# Shaping an antibody Fv against a LacI family regulator

A largely helical protein surface that mixes exposed aromatic rings with charged and polar groups poses a chemical problem: a binder must cover the greasy parts without burying polar atoms unpaired. Here that surface belongs to a LacI family DNA-binding transcriptional regulator from an unclassified Microbacterium, possibly just one domain of it. All structures and binding effects described here come from computation rather than experiment.

Target sequence: MSGERAPTIEDVATAAHVSRSTVSRVINHDPRVSFAVWEAVTRAIQELAYIPDPSAQALARRRGAAPGAEPDAGPV

Starting Fv: VH: QVQLKQSGPGLVQPSQSLSITCTVSGFSLTDYLVHWVRQSPGKGLEWLGLIGYNGNTFYSPAFISRLSISEDNSKSQVFFKMNSLQADDTAIYFCARALGRYGTPIMAYWGQGTSVTVSS VL: DIVMTQSQKFMSTTVGDRVSITCKASQNINSYLAWYQQKPGQSPKLLIYSASSRHTGVPDRFTGSGSGTDFTLTISNMQSEDLADYFCQQYKLVLSFTFGGGTKLEIK

The predicted pose of the binder on its target:
Amino acid sequence: MSGERAPTIEDVATAAHVSRSTVSRVINHDPRVSFAVWEAVTRAIQELAYIPDPSAQALARRRGAAPGAEPDAGPV
Amino acid sequence: QVQLKQSGPGLVQPSQSLSITCTVSGFSLTDYLVHWVRQSPGKGLEWLGLIGYNGNTFYSPAFISRLSISEDNSKSQVFFKMNSLQADDTAIYFCARALGRYGTPIMAYWGQGTSVTVSS
Amino acid sequence: DIVMTQSQKFMSTTVGDRVSITCKASQNINSYLAWYQQKPGQSPKLLIYSASSRHTGVPDRFTGSGSGTDFTLTISNMQSEDLADYFCQQYKLVLSFTFGGGTKLEIK
Repeated sequence: MSGERAPTIEDVATAAHVSRSTVSRVINHDPRVSFAVWEAVTRAIQELAYIPDPSAQALARRRGAAPGAEPDAGPV
Repeated sequence: QVQLKQSGPGLVQPSQSLSITCTVSGFSLTDYLVHWVRQSPGKGLEWLGLIGYNGNTFYSPAFISRLSISEDNSKSQVFFKMNSLQADDTAIYFCARALGRYGTPIMAYWGQGTSVTVSS
Repeated sequence: DIVMTQSQKFMSTTVGDRVSITCKASQNINSYLAWYQQKPGQSPKLLIYSASSRHTGVPDRFTGSGSGTDFTLTISNMQSEDLADYFCQQYKLVLSFTFGGGTKLEIK
């Protein structure tokens, strides 16, 4: 298994052509993320078999503290 | 009124394919994701996959090798196909629309279900 | 995968009582949790999303609470029409949306 290592959030960002913070927003269900961005990031996560780590969860704490936010706010 | 109406065969022989059509009304497939979920006595509820606004699909890793989802927006139809069915694929299969217009899988509106039995 | 555990498979109660159905996640899911009701012979119906937000048309007697790993659906003033299975669902992870095994609520 030469050269294989666990994928990182930076690997996802590179594969999806977005910033690391954009990947974090998708992982944490930010409703302002456009569908095109959501799709690109989600595809990269699936192809890389990326598993989100605690640091991505920590970045999302501010958004996750707003219960009752409408999930159908549409793409940003 | 948001509605999802399902059709498809109820009895499938082992190693055959399952095909289900989900016909939607009250919303556009260009605006909302459609998810597929099944429910069996042994495994409970399992998410299978989804189809997005532009017809792109995402599948659960457990089903990706034998699952195909497609759509015809002009007919407001989503097509579900699963290959190589075995006895433990006996379940009720549902299509469902997400609550919101983006990828969050909160399934607010469900089809009536298609009861599928794979004879042993 | 995040395992969702509903430790009580069956619960029996009477009309007018208060019942609490619990759901435990194998890891922190913040508040990315939904509750569904499924009556016999019917499709699931969304009750609660984001751990505590009621979906449109859901009676006030249904209340969701909790965050992190421990979640509760509370039904106050039980009605005969509340006879159903209740399922929790996490949506914290992308493309891995797992459900609890369900709790069947029986009314005497």

Numbering is sequential along each chain. Binder residues are marked VH or VL, and all others belong to the target.

Initially, VH L33 and Y53 lie against target F35, VH L50 and F58 cover target W38, and VH N54 and N56 hydrogen-bond to target E39. VL V94 and L95 meet target T42, while the CDR-L3 backbone bonds to target H29. Each candidate is built from the current lead and compared with it.

## VH: L to K at position 50, G to M at 100, R to L at 101, Y to H at 102

This candidate is expected to be a weaker binder. VH L50 had covered target W38, and VH Y102 target P31 and P71; now no reliable complex emerges. A charge replacing leucine beside tryptophan may be costly, but four simultaneous swaps obscure the cause.

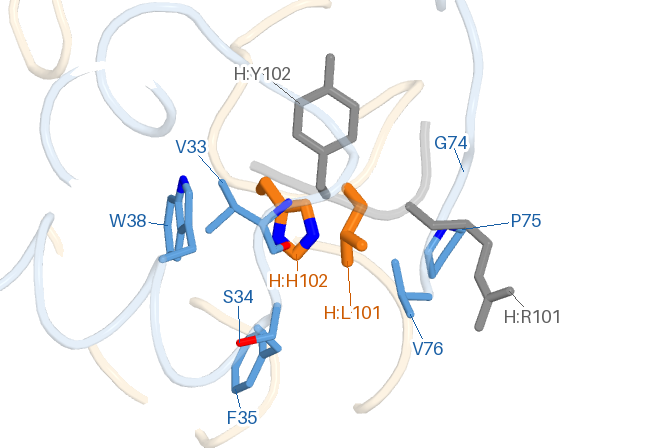
VH Y to H at 102 and R to L at 101 near target F35 and W38, with old side chains gray, new ones orange and the target blue. These views use one predicted model apiece and draw its polar contacts as dashes; some don't hold up in repeat predictions, and the text doesn't count them.

## VH: Y to N at position 102; VL: Y to K at position 91

Predicted binding is about the same, so the lead stays. VH N102 trades the target's prolines for W38. VL K91 keeps its backbone bond to target H29 and adds a salt bridge to E70, perhaps only offsetting the lost aromatic packing.

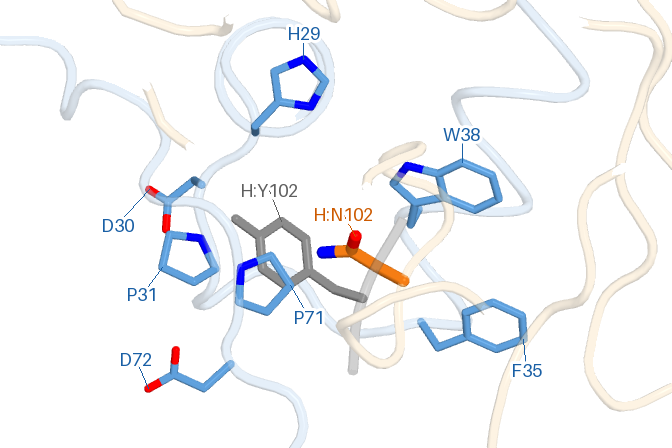
VH Y to N at 102, with target P31, W38 and P71.

## VH: Y to P at position 53

Proline is expected to make a stronger binder, and this becomes the current lead. Both residues rest against target F35, so contacts do not explain the gain. Proline may help by stiffening CDR-H2.

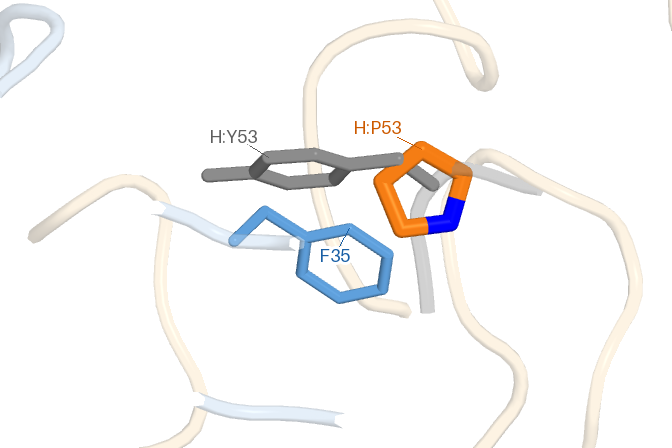
VH Y to P at 53, beside target F35.

## VH: T to K at position 104

The expected result is a weaker binder, and the swap is dropped. Threonine hydrogen-bonded to target H29; the longer lysine reaches the backbone of target H29 and G74. The Fv shifts and VH Y59 loses its backbone bond to target Q46, so the new bonds may cost more than they return.

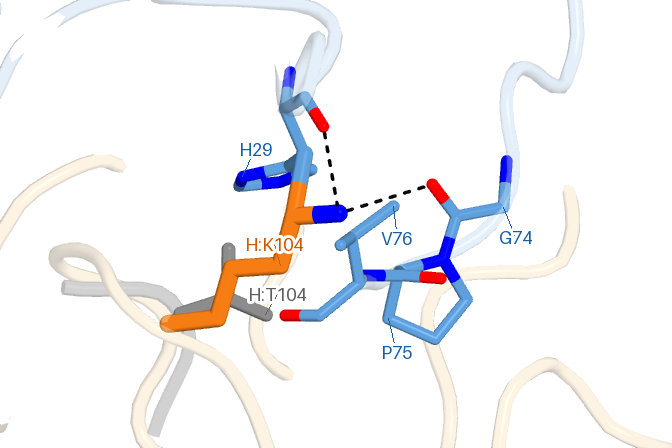
VH T to K at 104 near target H29 and G74, with the old binder overlaid on the new pose.

## VL: S to L at position 50

Expected binding is essentially unchanged, and serine stays. It only grazed target A69, and leucine finds no lasting partner, although the pose moves and VH Y59 again loses its bond to target Q46.

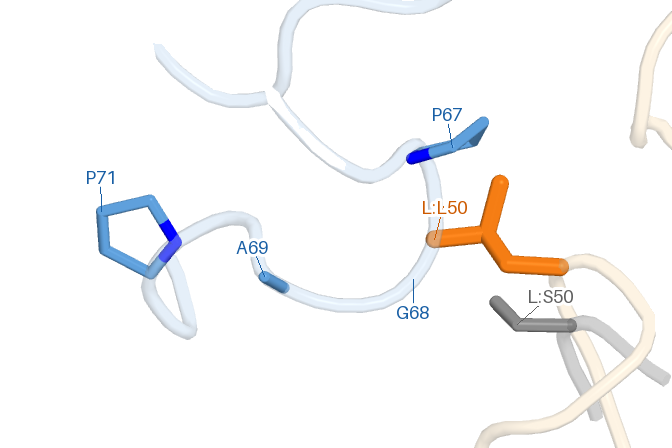
VL S to L at 50, near target A69.

## VH: N to G at position 56, Y to V at 102; VL: N to K at position 30

Together these are expected to give a stronger binder, and all are kept. VH G56 gives up a hydrogen bond to target E39, VL K30 gives up one to R61, and VH Y59 loses its bond to Q46. VH V102 retains the S34 and F35 contacts that tyrosine makes in the lead, while VH G103 and P105 newly engage target H29. A better-seated CDR-H3 may outweigh the losses.

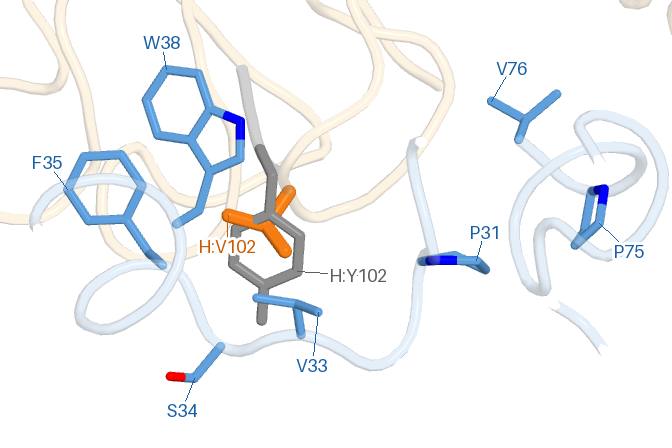
VH Y to V at 102, with target V33, S34 and F35.

## VH: P to I at position 53, T to K at 104, Y to M at 109

A weaker binder is expected, and the lead stands. VH I53 still meets target F35, VH K104 leans on H29, and position 109 remains out of contact. The shifted Fv gains contacts elsewhere but separates VH L33 from target W38 and VL Y32 from N28, which may matter more.

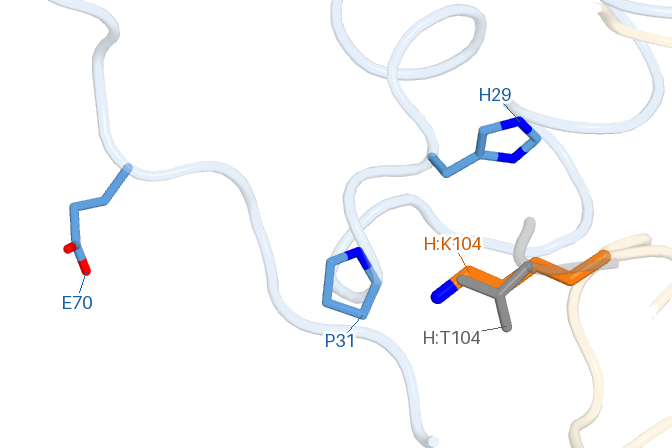
VH T to K at 104, near target H29 and P31.

## VH: L to Y at position 99, R to N at 101

This pair is expected to be a weaker binder and is discarded. Neither original residue held the target. Now VH Y99 touches target I51 and VH N101 bonds to I27 and H29, but the pose moves, and the same W38 and N28 contacts disappear. New contacts can apparently displace more useful ones.

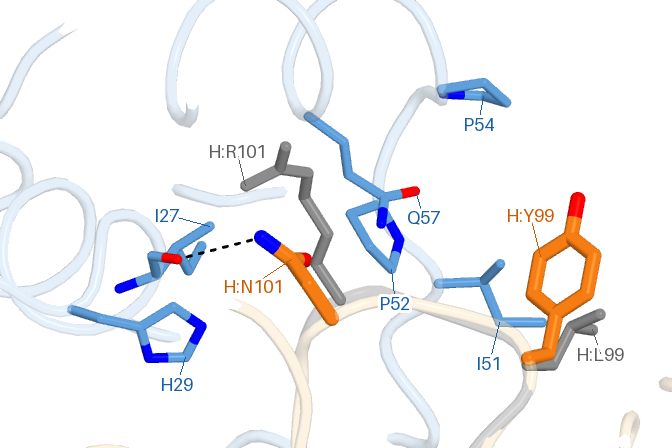
VH L to Y at 99 and R to N at 101 near target I27, H29 and I51, with the old binder overlaid on the new pose.

## VL: L to G at position 95

Glycine is expected to make a much weaker binder, so leucine stays. Leucine lay against target T42 and Q46; without it, no convincing pose is found. This lone swap suggests that a side chain covering that stretch of helix anchors the interface.

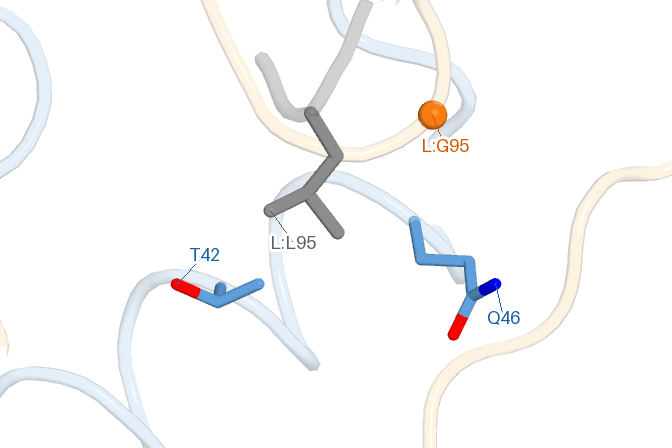
VL L to G at 95, with target T42 and Q46.

## VH: T to K at position 104; VL: L to G at position 93

The candidate is expected to be a stronger binder and takes the lead. VL L93 only brushed target P52, whereas glycine, perhaps through its backbone freedom, bonds to H29. VH V102 gains target W38, and VL K30 replaces VL Y32 in bonding to N28. VH K104 has no stable contact and featured in two setbacks, which points to glycine without isolating it.

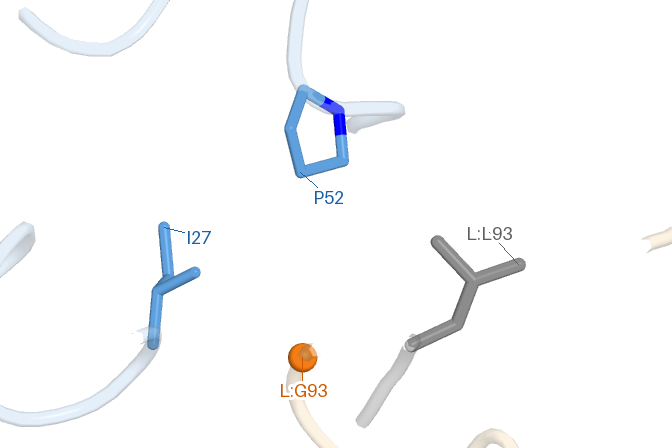
VL L to G at 93, near target I27 and P52.

## VH: L to F at position 33, G to Y at 103; VL: Y to T at position 91

Little change in binding is predicted, and none is kept. VH F33 covers target F35 and W38 as leucine did, and VH Y103 adds a ring against W38. However, VL T91 loses the backbone bond to target H29, and the repositioned Fv sheds packing from VH L50 and V102. Gains and losses seem to cancel.

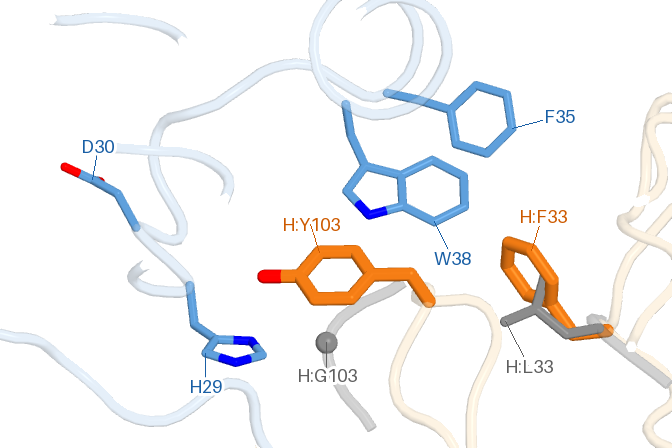
VH L to F at 33 and G to Y at 103 near target F35 and W38, with the old binder overlaid on the new pose.

## VH: L to I at position 50; VL: L to Q at position 95

These swaps are expected to yield a weaker binder and are dropped. VH I50 still touches target W38, but VL Q95 leaves T42 and Q46 for I45, P52 and the Y50 backbone. VH F58 loses target W38 and E39, suggesting a loosened hold on the helix.

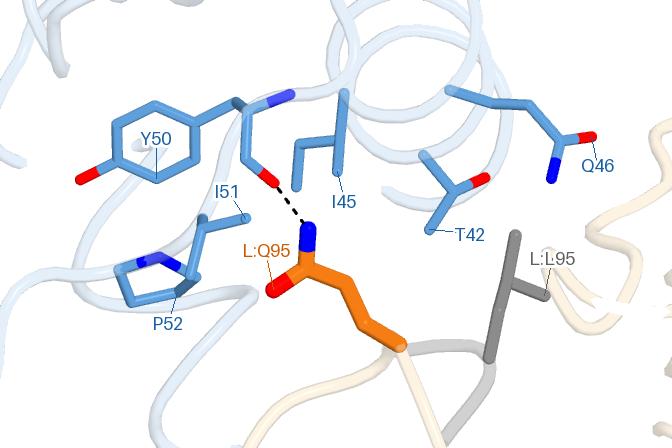
VL L to Q at 95, with target T42, I45, Q46 and P52.

## VH: L to F at position 33, P to F at 53, V to I at 102

The prediction is a weaker binder, leaving the lead in place. Both phenylalanines preserve existing contacts, but VH I102 keeps only target W38, losing V33 and F35. Added bulk may drive the accompanying shift, which parts VL G93 from target H29 and VL V94 from T42.

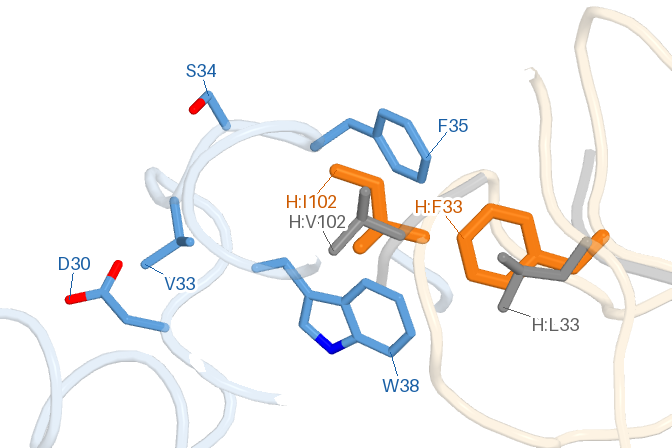
VH V to I at 102 and L to F at 33, near target F35 and W38.

## VH: V to Y at position 102; VL: K to G at position 30, G to L at 93

A much weaker binder is expected, with no dependable pose, and the candidate is discarded. The replaced residues had covered target V33, F35 and W38 and bonded to N28 and H29. Tyrosine and leucine both appeared in earlier leads, so the loss probably depends on context.

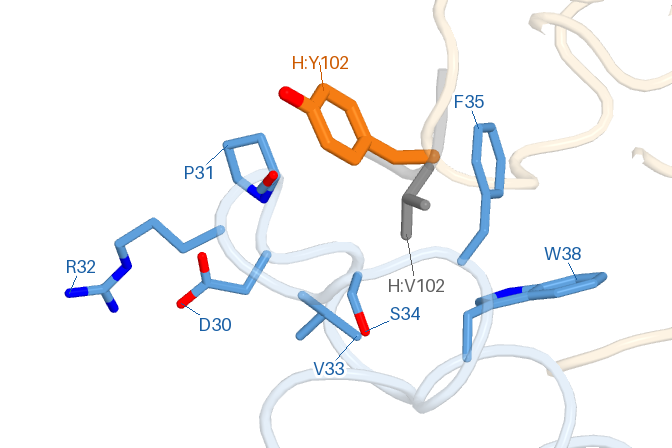
VH V to Y at 102 near target F35 and W38, with the variant overlaid on the earlier pose.

## VH: L to V at position 33, T to P at 57, G to D at 103

Binding is expected to hold roughly level, and the lead remains. The shorter VH V33 no longer reaches target F35 and W38, while VH D103, like glycine, only skims H29. VH P57 retains the bond to target R43, which uses the backbone rather than the side chain.

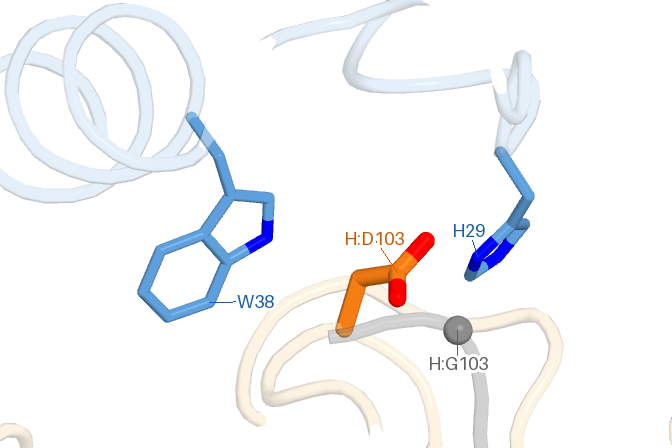
VH G to D at 103 near target H29 and W38, with the old binder overlaid on the new pose.

## VH: L to F at position 33, G to L at 52, G to Y at 103

This trio is expected to be a stronger binder and becomes the current lead. Where glycine made no contact, VH L52 spans target F35, W38 and E39. VH F33 keeps both target rings, and VH Y103 joins W38. As the pose shifts, VH L50 and P53 lose their contacts, while VH I64 gains target Q46. Leucine plausibly fills a gap, although the earlier candidate with both aromatics also differed at VL 91.

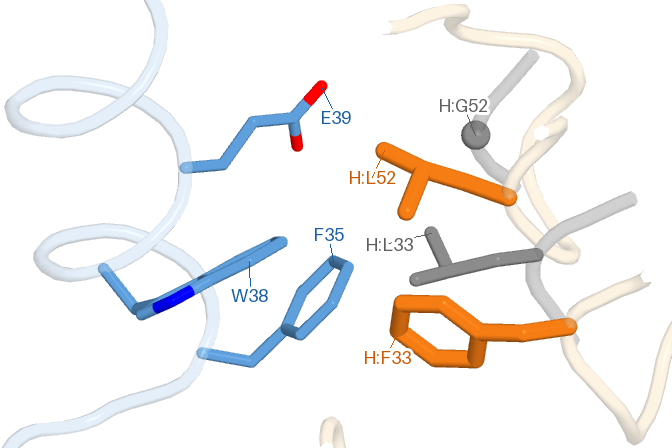
VH L to F at 33 and G to L at 52, with target F35, W38 and E39.

## VH: L to I at position 99, G to F at 100; VL: Y to T at position 91, K to N at 92

A stronger binder is expected, and all four carry forward. Neither VH position holds the target before or after. VL T91 loses its backbone bond to target H29, while VL N92 keeps the one lysine made. These contacts leave the improvement unexplained.

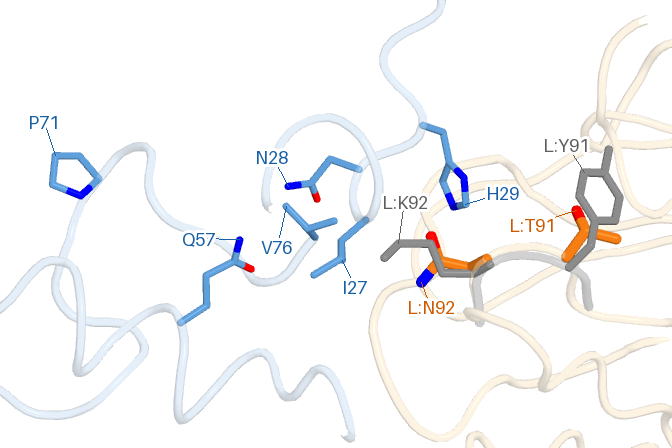
VL K to N at 92 and Y to T at 91, near target N28 and H29.

## VH: N to F at position 54; VL: L to T at position 95

This candidate is expected to be a much weaker binder and is set aside. No trustworthy pose remains. Phenylalanine cannot reproduce asparagine's hydrogen bond to target E39, and threonine offers less hydrocarbon to T42 and Q46; either could be responsible.

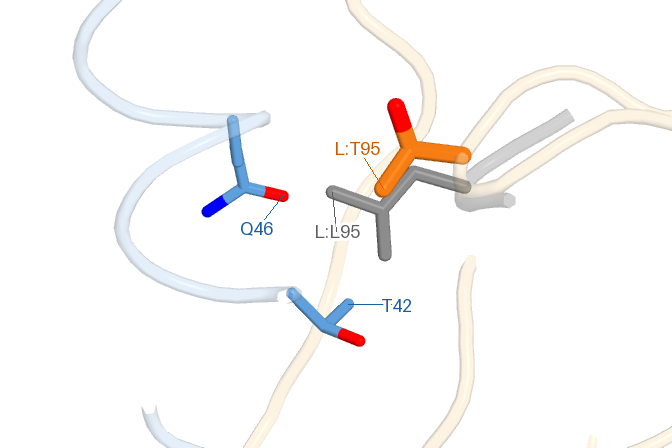
VL L to T at 95, with target T42 and Q46.

## The resulting design

The best design is the lead that acquired VH I99 and F100 with VL T91 and N92. It is expected to be a far stronger binder than the starting Fv, and its interface is predicted with confidence.

Final Fv: VH: QVQLKQSGPGLVQPSQSLSITCTVSGFSLTDYFVHWVRQSPGKGLEWLGLILPNGGTFYSPAFISRLSISEDNSKSQVFFKMNSLQADDTAIYFCARAIFRVYKPIMAYWGQGTSVTVSS VL: DIVMTQSQKFMSTTVGDRVSITCKASQNIKSYLAWYQQKPGQSPKLLIYSASSRHTGVPDRFTGSGSGTDFTLTISNMQSEDLADYFCQQTNGVLSFTFGGGTKLEIK

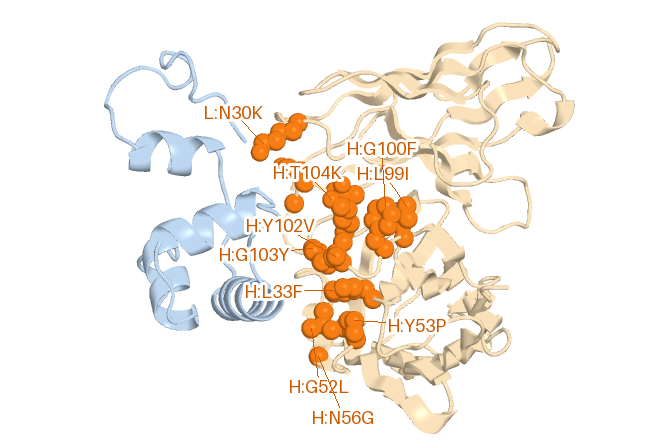
The final complex, with the target pale blue, the binder pale orange and side chains changed from the start as orange spheres.

## What this target asks of a binder

The predictions favor hydrophobic and aromatic cover for target F35 and W38, supplied by VH F33, L52, F58 and Y103. Along the same helix, they favor leucine at VL 95 against T42 and Q46, with VL V94 covering nearby I27, I45 and P52.

Polar partners complete the modelled interface: the VH N54 side chain for target E39, and the backbones of VH T57, VH Y59 and VL N92 for R43, Q46 and H29. The leads also retain proline at VH 53 and small residues at VH 102 and VL 93.

Above all, the predictions argue against shrinking VL L95 or making it polar, since every candidate that replaced it fared worse. They also caution against extra contacts that pull the Fv away from those it already makes.